# Reading a nanobody's contact surface on a bacterial response regulator

## The surface in question

The target is a bacterial response regulator receiver protein, a type of signalling domain that is switched by phosphorylation. The binder, a nanobody, is considered against one face of it, built from helices, strands and the loops between them. All structures and all binding outcomes here are computed; none is measured.

Target sequence: MKEKTILLVEDSEDDVFFFQRALNRKGAKYPVQVAMDGDEAVNYLSGKGAFSDRTRHPLPDLIFLDIQMPRMNGHEVLRWIREQPELRTIPVVILSTSSQPIDIQRANAAGGNAYLLKTSNSEKFGTILDHTLYFWLEANQRLA

Starting binder sequence: EVQLVESGGGLVQAGGSLRLSCVASGIDLDYFLVAWYRQPPGNERDWVATIVMGTTKYADSVKGRFTVSRDNAKNTLYLQMNSLEPEDTATYYCWDVQHGIWGQGTLVTVSS

Here is the predicted structure of the unmutated complex.
Amino acid sequence: MKEKTILLVEDSEDDVFFFQRALNRKGAKYPVQVAMDGDEAVNYLSGKGAFSDRTRHPLPDLIFLDIQMPRMNGHEVLRWIREQPELRTIPVVILSTSSQPIDIQRANAAGGNAYLLKTSNSEKFGTILDHTLYFWLEANQRLA
Amino acid sequence: EVQLVESGGGLVQAGGSLRLSCVASGIDLDYFLVAWYRQPPGNERDWVATIVMGTTKYADSVKGRFTVSRDNAKNTLYLQMNSLEPEDTATYYCWDVQHGIWGQGTLVTVSS
Repeated sequence: MKEKTILLVEDSEDDVFFFQRALNRKGAKYPVQVAMDGDEAVNYLSGKGAFSDRTRHPLPDLIFLDIQMPRMNGHEVLRWIREQPELRTIPVVILSTSSQPIDIQRANAAGGNAYLLKTSNSEKFGTILDHTLYFWLEANQRLA
Repeated sequence: EVQLVESGGGLVQAGGSLRLSCVASGIDLDYFLVAWYRQPPGNERDWVATIVMGTTKYADSVKGRFTVSRDNAKNTLYLQMNSLEPEDTATYYCWDVQHGIWGQGTLVTVSS
């Protein structure tokens, strides 16, 4: 049975670590691949170079995308994903610190499938991630 | 403050239909992951359906019979329940995953 894979697109090493710690608190169920900027995300998803070995770098079943990457417009990465026939149906969950309606609407217009507010509380974030993974990857499992 | 209030429960005969409502205040339901759960008497809460941004998923036990929808102008989530069976008897809850908030629940009783 094929193991499902997550791609995290996040340019902050501290935020990658926090994401992974929050997920591990709930018992990590899925391998997480990391892309540290938009170009790396595109290369990963395109299968270019080192990412051509899809046994080592499988296409993800779910993408978490930090929309507020300072060097890269996350909205542009999302639009690019939606333009690729093989990728356009992969669910993309937006990560952001902004609860402003205009920011949420912009993410939706770019093709986001859900919007998660980042929190500094590791236990709360782990719970949110666990339920998000259940919805997008497991659907048939009981939640607590 | 965030509040979720369910309504629309009641007694209905098997084969009948019922529509539940979940009215939210303090959040915009459209963009956040919101779910329906149910708790049969003497049992744990079971997942029923979830919606975010227009994507919906359903538990196998309710597929084809239950439909989630929303009215953004009223900030309200609906659960349309058709072809009800006695096994659907439960207290139904609306749940906002992001904030960890449950509603008070609304009781649905399906008689045979």

On the target, the helical part of this face includes P101, I104, N108, K124, T127, I128, H131, T132, Y134, F135 and W136. Strand residues A114, Y115, L116 and L117 lie alongside, with G112, N113, A139 and N140 in loops. The patch is rich in aromatic and greasy side chains, with some polar ones and the positive charge of K124.

Binder residues are counted straight along the chain, not by an antibody scheme. Three loops, CDR1, CDR2 and CDR3, usually do most of a nanobody's binding. The starting binder is the first reference, but the model cannot place it dependably on the target, so its contacts are unknown. Each design changes the current reference, which is replaced only when a design is predicted to do better.

## The first and second loops

Is the binder predicted to bind the target better with T50→D? This CDR2 mutation swaps a small, neutral threonine for a negatively charged aspartate. What T50 touches is not known at this stage.

No, worse, by prediction. The reference stays. The variant has no trustworthy placement either, so no contact explains the drop.

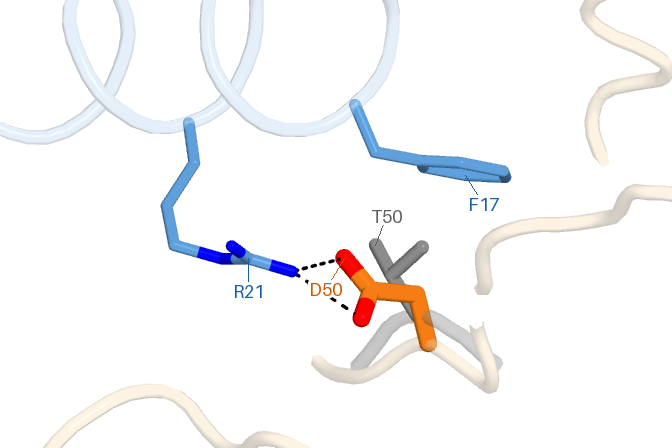
Close-up of T50→D, with the old side chain in gray, the new one in orange and target residues F17 and R21 in blue, the old binder laid onto the new pose. The close-ups each come from a single predicted structure, whose polar contacts are dashed; the text counts only contacts that most of the models share.

May I ask whether the Y31→F variant is predicted to bind less or more avidly than the reference? In CDR1, phenylalanine keeps tyrosine's ring but drops its hydroxyl. The contacts of Y31 are still unknown.

Equally avidly, or about so, in the model. The reference is kept. The hydroxyl appears to matter little, although without a reliable pose that is only an inference.

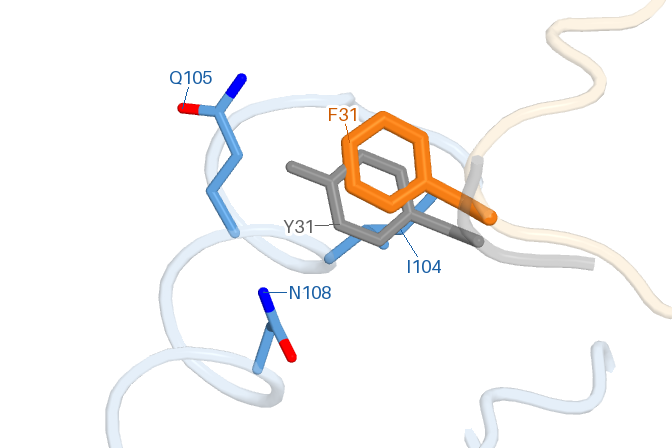
Close-up of Y31→F with target residues I104, Q105 and N108.

Should F32→Q be prioritized when choosing which binders to make? Next door in CDR1, an aromatic side chain gives way to a polar, uncharged one. Nothing can yet be said about what F32 touches.

No, deprioritize it; predicted binding falls, and the reference is unchanged. Losing a greasy ring may be the cost, but the contacts remain unresolved and cannot confirm it.

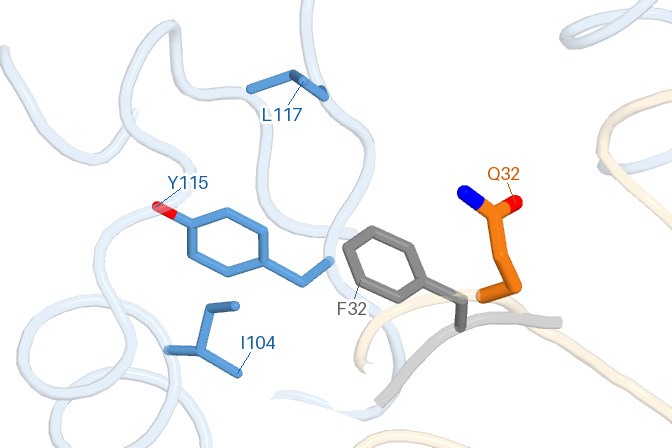
Close-up of F32→Q with target residues I104, Y115 and L117.

Does the model expect better binding with L33→K + T55→I? The first mutation puts a positive charge in CDR1 in place of a greasy leucine. The second makes a CDR2 threonine fully greasy. Neither old residue has a known partner.

No, worse. The reference remains in place. The two mutations arrive together, so the loss cannot be assigned to either, and no dependable contacts appear to help.

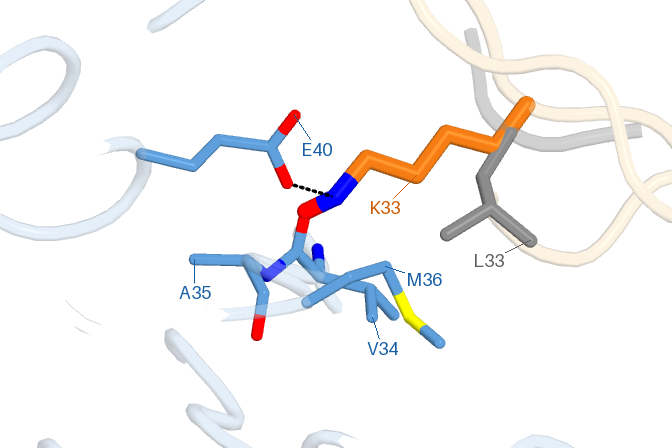
Close-up of L33→K with target residues V34, A35, M36 and E40, the old binder laid onto the new pose.

Would the T50→K variant be predicted to bind less or more avidly than the reference? This returns to CDR2 position 50, now with a long, positively charged side chain instead of a negative one. The partners of T50 are still undefined.

Less avidly, according to the prediction, so T50 stays. Both charges have now been predicted to hurt here, which suggests that the site dislikes charge of either sign.

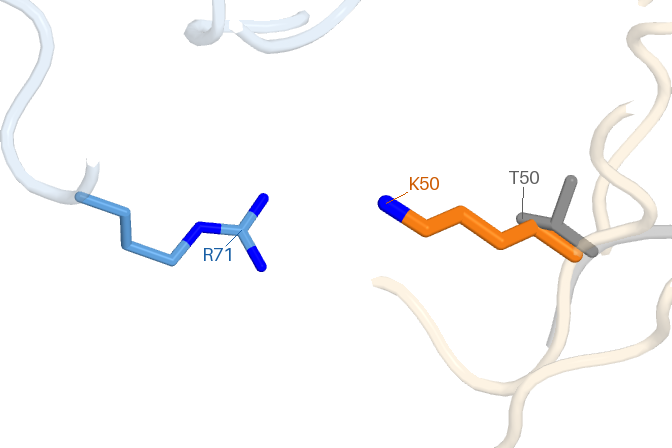
Close-up of T50→K with target residue R71, the old binder laid onto the new pose.

Does T55→D deserve priority among the binders to make? Also in CDR2, it exchanges threonine's methyl and hydroxyl for a negative charge. The old contacts are again unavailable.

No, set it aside; binding is predicted to fall, and the reference stands. An unfavorable charge is a reasonable suspicion, but no settled pose backs it up.

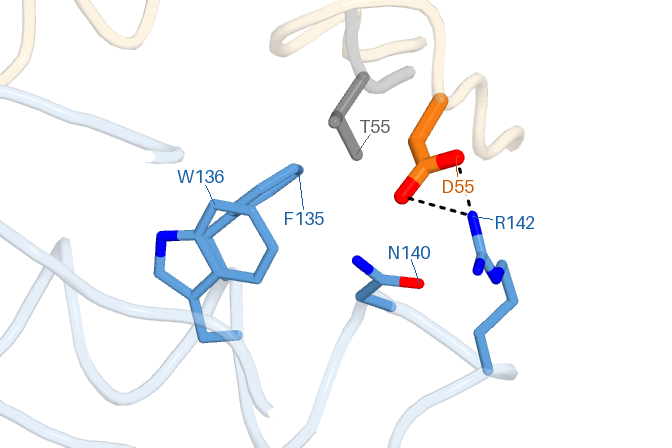
Close-up of T55→D with target residues F135, W136, N140 and R142.

Is binding predicted to improve with V52→E? Here a compact, greasy CDR2 valine becomes a longer, negatively charged glutamate. What V52 touches is unknown.

No, it is predicted to worsen, and the reference carries on. Trading a greasy side chain for a charged one probably suits this loop poorly, though the model shows no firm contacts to prove it.

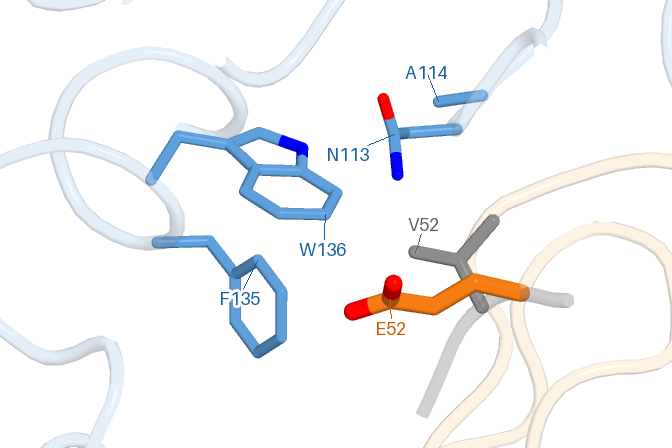
Close-up of V52→E with target residues N113, A114, F135 and W136.

## The third loop

May I ask whether G100→Q makes the binder less or more avid in the model? This CDR3 position holds glycine, which has no side chain to offer. Glutamine brings a long, polar, uncharged one.

Far more avid, by prediction, and this design becomes the new reference. The model now places the binder with confidence. The side chain of Q100 hydrogen-bonds to the backbone of the target's K124 and rests against K124 and T127. Glycine could supply no such side-chain contacts, which probably accounts for part of the gain.

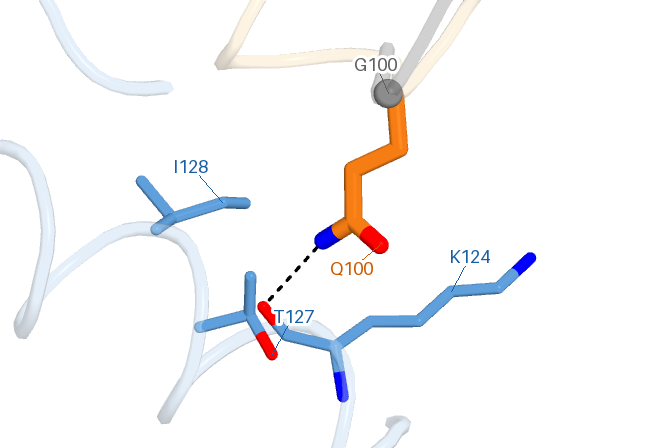
Close-up of G100→Q with target residues K124, T127 and I128.

Should Q100→N be prioritized? Asparagine carries the same amide group on a shorter side chain. It replaces the glutamine that bonds to the backbone of K124 and lies against K124 and T127.

No, deprioritize it; predicted binding falls sharply, and Q100 stays in the reference. The dependable pose is lost, contacts included. Since the chemistry is otherwise alike, the likely problem is length.

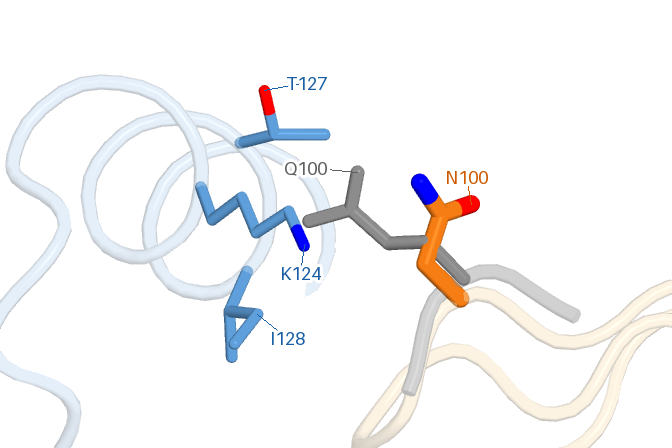
Close-up of Q100→N with target residues K124, T127 and I128, the variant laid onto the earlier design's pose.

## The second loop, then the first

Does the binder gain predicted affinity with I51→P + T56→N? Both positions are in CDR2, and both old residues make only slight contact with the target's F135. Proline is a rigid residue, while asparagine is more polar than threonine.

No, it does far worse in the model, and the reference is retained. No reliable pose survives. Such light contacts do not explain so large a loss; proline's stiffness might disturb the loop, but the pair cannot be separated.

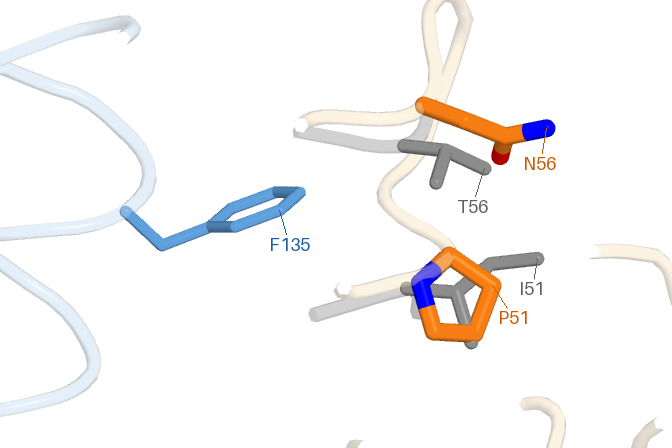
Close-up of I51→P + T56→N with target residue F135, the variant laid onto the earlier design's pose.

Would Y31→E be predicted to bind less or more avidly than the reference? Y31 in CDR1 now has visible partners: it sits against the target's I104 and N108, and its backbone hydrogen-bonds with the backbone of Y115. Glutamate replaces the ring with a negative charge.

Much less avidly, the prediction says, so the reference keeps Y31. The placement falls apart and these contacts go with it. Phenylalanine was tolerated here earlier, so the new charge is a likelier culprit than the missing hydroxyl.

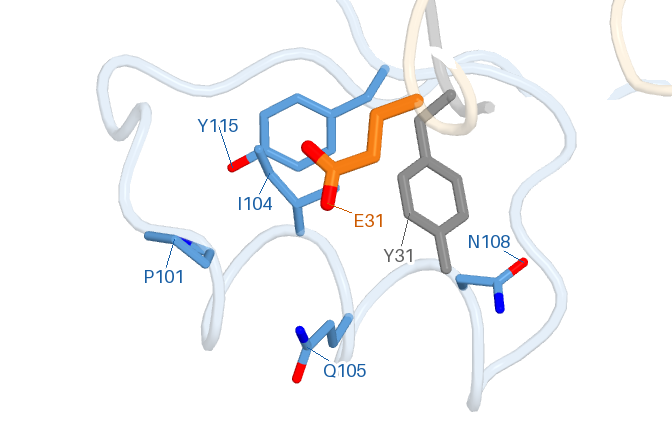
Close-up of Y31→E with target residues P101, I104, Q105, N108 and Y115, the variant laid onto the earlier design's pose.

Is Y31→W worth prioritizing? The same tyrosine, with the same contacts to I104, N108 and the backbone of Y115, is exchanged for a larger aromatic residue.

There is no particular reason to; predicted binding is about unchanged, and the reference stays. W31 reproduces every contact of Y31, while Q98 in CDR3 loses its touch on the target's L116. The extra bulk seems to buy nothing.

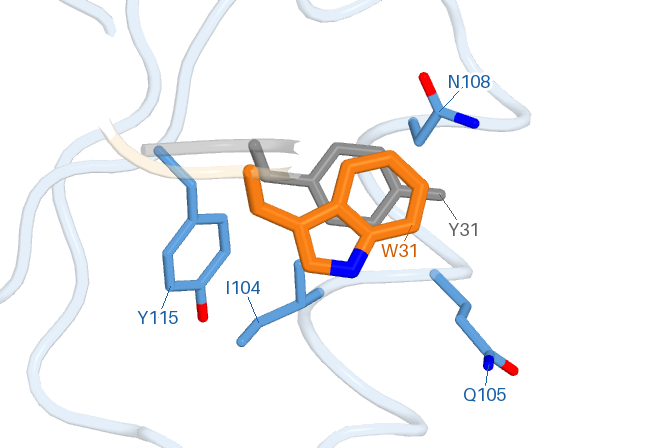
Close-up of Y31→W with target residues I104, Q105, N108 and Y115.

Is the binder expected to bind better with L33→M? L33, in CDR1, lies against the target's F135. Methionine is also greasy, but longer and more flexible.

Yes, better, in the prediction, and M33 enters the reference. It contacts H131 as well as F135, and M53 in CDR2 picks up A114. There is a price: Y31 loses its backbone bond with Y115, and F32 its contact with that same residue. The longer side chain's added reach probably helps.

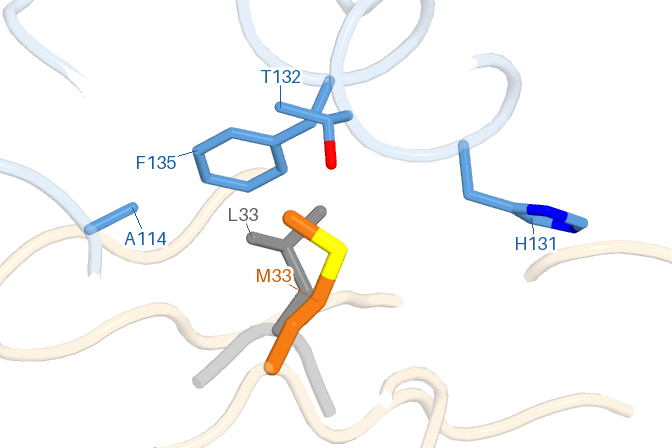
Close-up of L33→M with target residues A114, H131, T132 and F135.

## The second loop with its neighbors

May I ask whether T50→I + W95→Y is predicted to bind less or more avidly than the reference? T50 in CDR2 touches the target's F135, and W95 in CDR3 touches H131. One mutation adds grease; the other shrinks an aromatic side chain.

Less avidly, by prediction, so neither is kept. I50 reaches Y134 as well as F135, and framework residue W47 gains a hydrogen bond to Y134. Against that, Y95 has only faint contact with T127 and H131, and T55 loses W136. The weaker grip of the smaller ring may contribute, but the mutations were not tested apart.

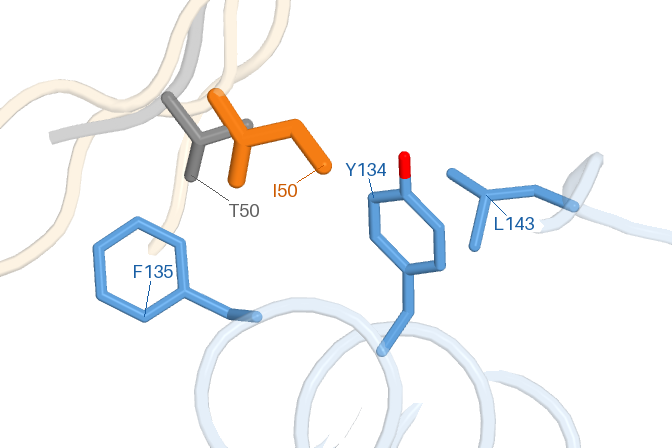
Close-up of T50→I with target residues Y134, F135 and L143.

Should T50→D + M53→S go on the list of binders to make? Both are in CDR2. T50 touches F135, while M53 lies against N108, N113 and A114 on the target. The replacements are a negative charge and a small, polar serine.

No, leave it off; predicted binding drops heavily, and the reference is unchanged. No dependable pose remains. T50→D alone was already unfavorable in the starting binder, but the share due to M53→S is unknown.

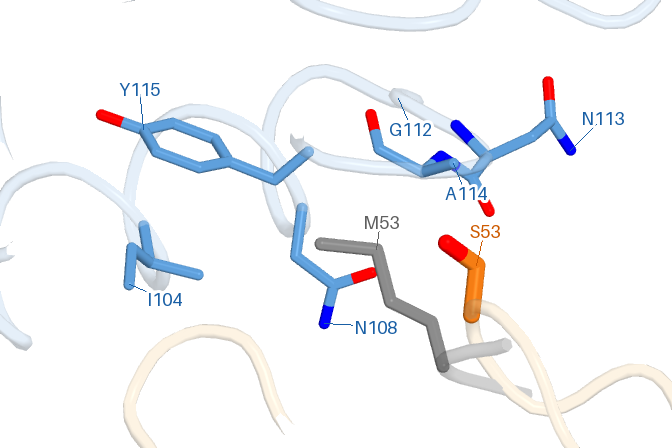
Close-up of M53→S with target residues I104, N108, G112, N113, A114 and Y115, the variant laid onto the earlier design's pose.

Does the model predict better binding with Y31→G + M53→F? Y31 in CDR1 now rests on the target's I104 and Q105, and M53 in CDR2 on N108, N113 and A114. The first mutation removes a whole side chain; the second brings in an aromatic ring.

Yes, better, and the pair becomes the reference. G31 keeps only a light touch on I104 and Y115. F53 covers I104, N108, G112, N113, A114 and Y115, a much wider footprint. The new ring plausibly makes up for the lost one, though neither mutation was tried alone.

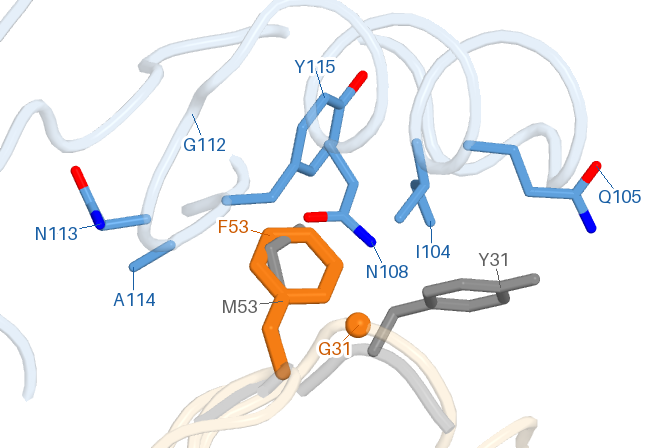
Close-up of Y31→G + M53→F with target residues I104, Q105, N108, G112, N113, A114 and Y115.

Is the T55→S variant predicted to be less or more avid than the reference? T55, in CDR2, sits against F135 and W136 of the target. Serine keeps the hydroxyl but lacks threonine's methyl.

Far less avid, in the model, so T55 remains. The whole pose shifts: S55 only grazes H131 and Y134, Y37 loses its hydrogen bond to H131, W47 its contact with Y134, and K57 its contact with A139. The missing methyl may weaken the hold on the aromatic pair, but the contacts do not show why so small a change costs so much.

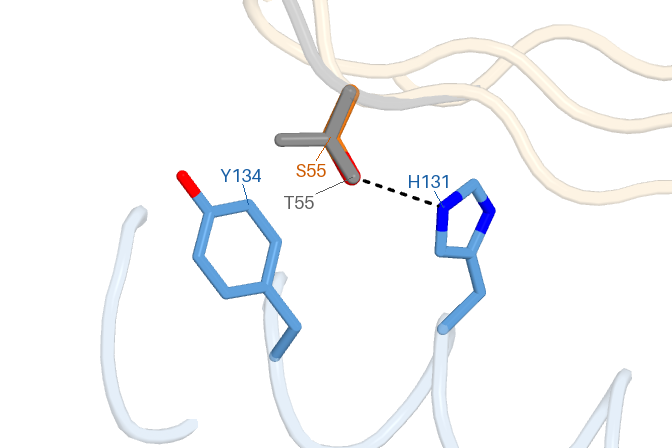
Close-up of T55→S with target residues H131 and Y134, the old binder laid onto the new pose.

## The whole interface

The best design overall is the one with Y31→G + M53→F added to G100→Q and L33→M. It is predicted to bind far better than the starting binder.

Final binder sequence: EVQLVESGGGLVQAGGSLRLSCVASGIDLDGFMVAWYRQPPGNERDWVATIVFGTTKYADSVKGRFTVSRDNAKNTLYLQMNSLEPEDTATYYCWDVQHQIWGQGTLVTVSS

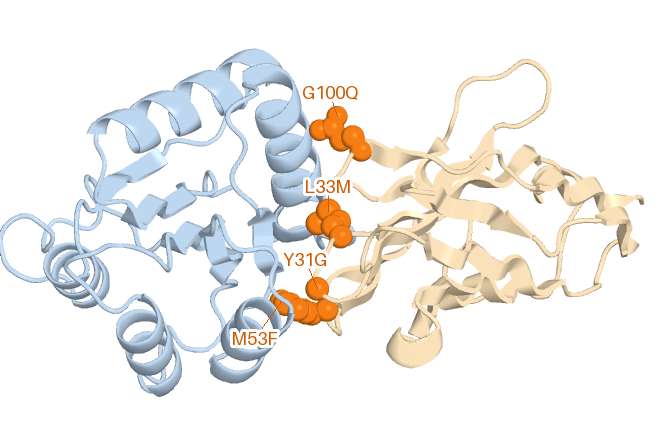
The whole final complex, with the target in pale blue, the binder in pale orange and the side chains that differ from the start as orange spheres.

## What this target wants from a binder

The predictions favor a greasy and aromatic core with a few well-placed polar contacts. The center of the target's patch is F135, met by M33, T50, V52, T55 and K57 of the binder. At position 33, methionine is favored over leucine; lysine there was tried only alongside another mutation, in a losing pair.

Position 50 is best left as threonine: either charge is predicted to hurt, and isoleucine lost in a pair that leaves its own effect open. Position 55 also favors threonine, since aspartate and serine both do worse alone, and isoleucine appeared only in a losing pair. Position 52 favors valine over glutamate.

Toward I104, N108 and A114, a broad aromatic side chain at position 53 looks promising, with the caution that F53 arrived together with G31. Position 31 accepts tyrosine, phenylalanine or tryptophan about equally, and glycine when F53 is present, but glutamate is strongly disfavored. Its neighbor F32, which lies against I104 and L117 in the final model, is favored over glutamine.

Near K124 and T127, position 100 wants a long, uncharged polar side chain: glutamine is strongly favored over both glycine and the shorter asparagine. W95, against T127 and H131, is probably worth keeping, though its swap to tyrosine was never isolated.

What to avoid, then, is charge at positions 31, 50, 52 and 55. That is not a ban on charge everywhere, because K57 is modelled hydrogen-bonding to the backbone of F135 and A139. The loss from I51→P + T56→N is a reason for care at those positions, without showing which mutation is to blame.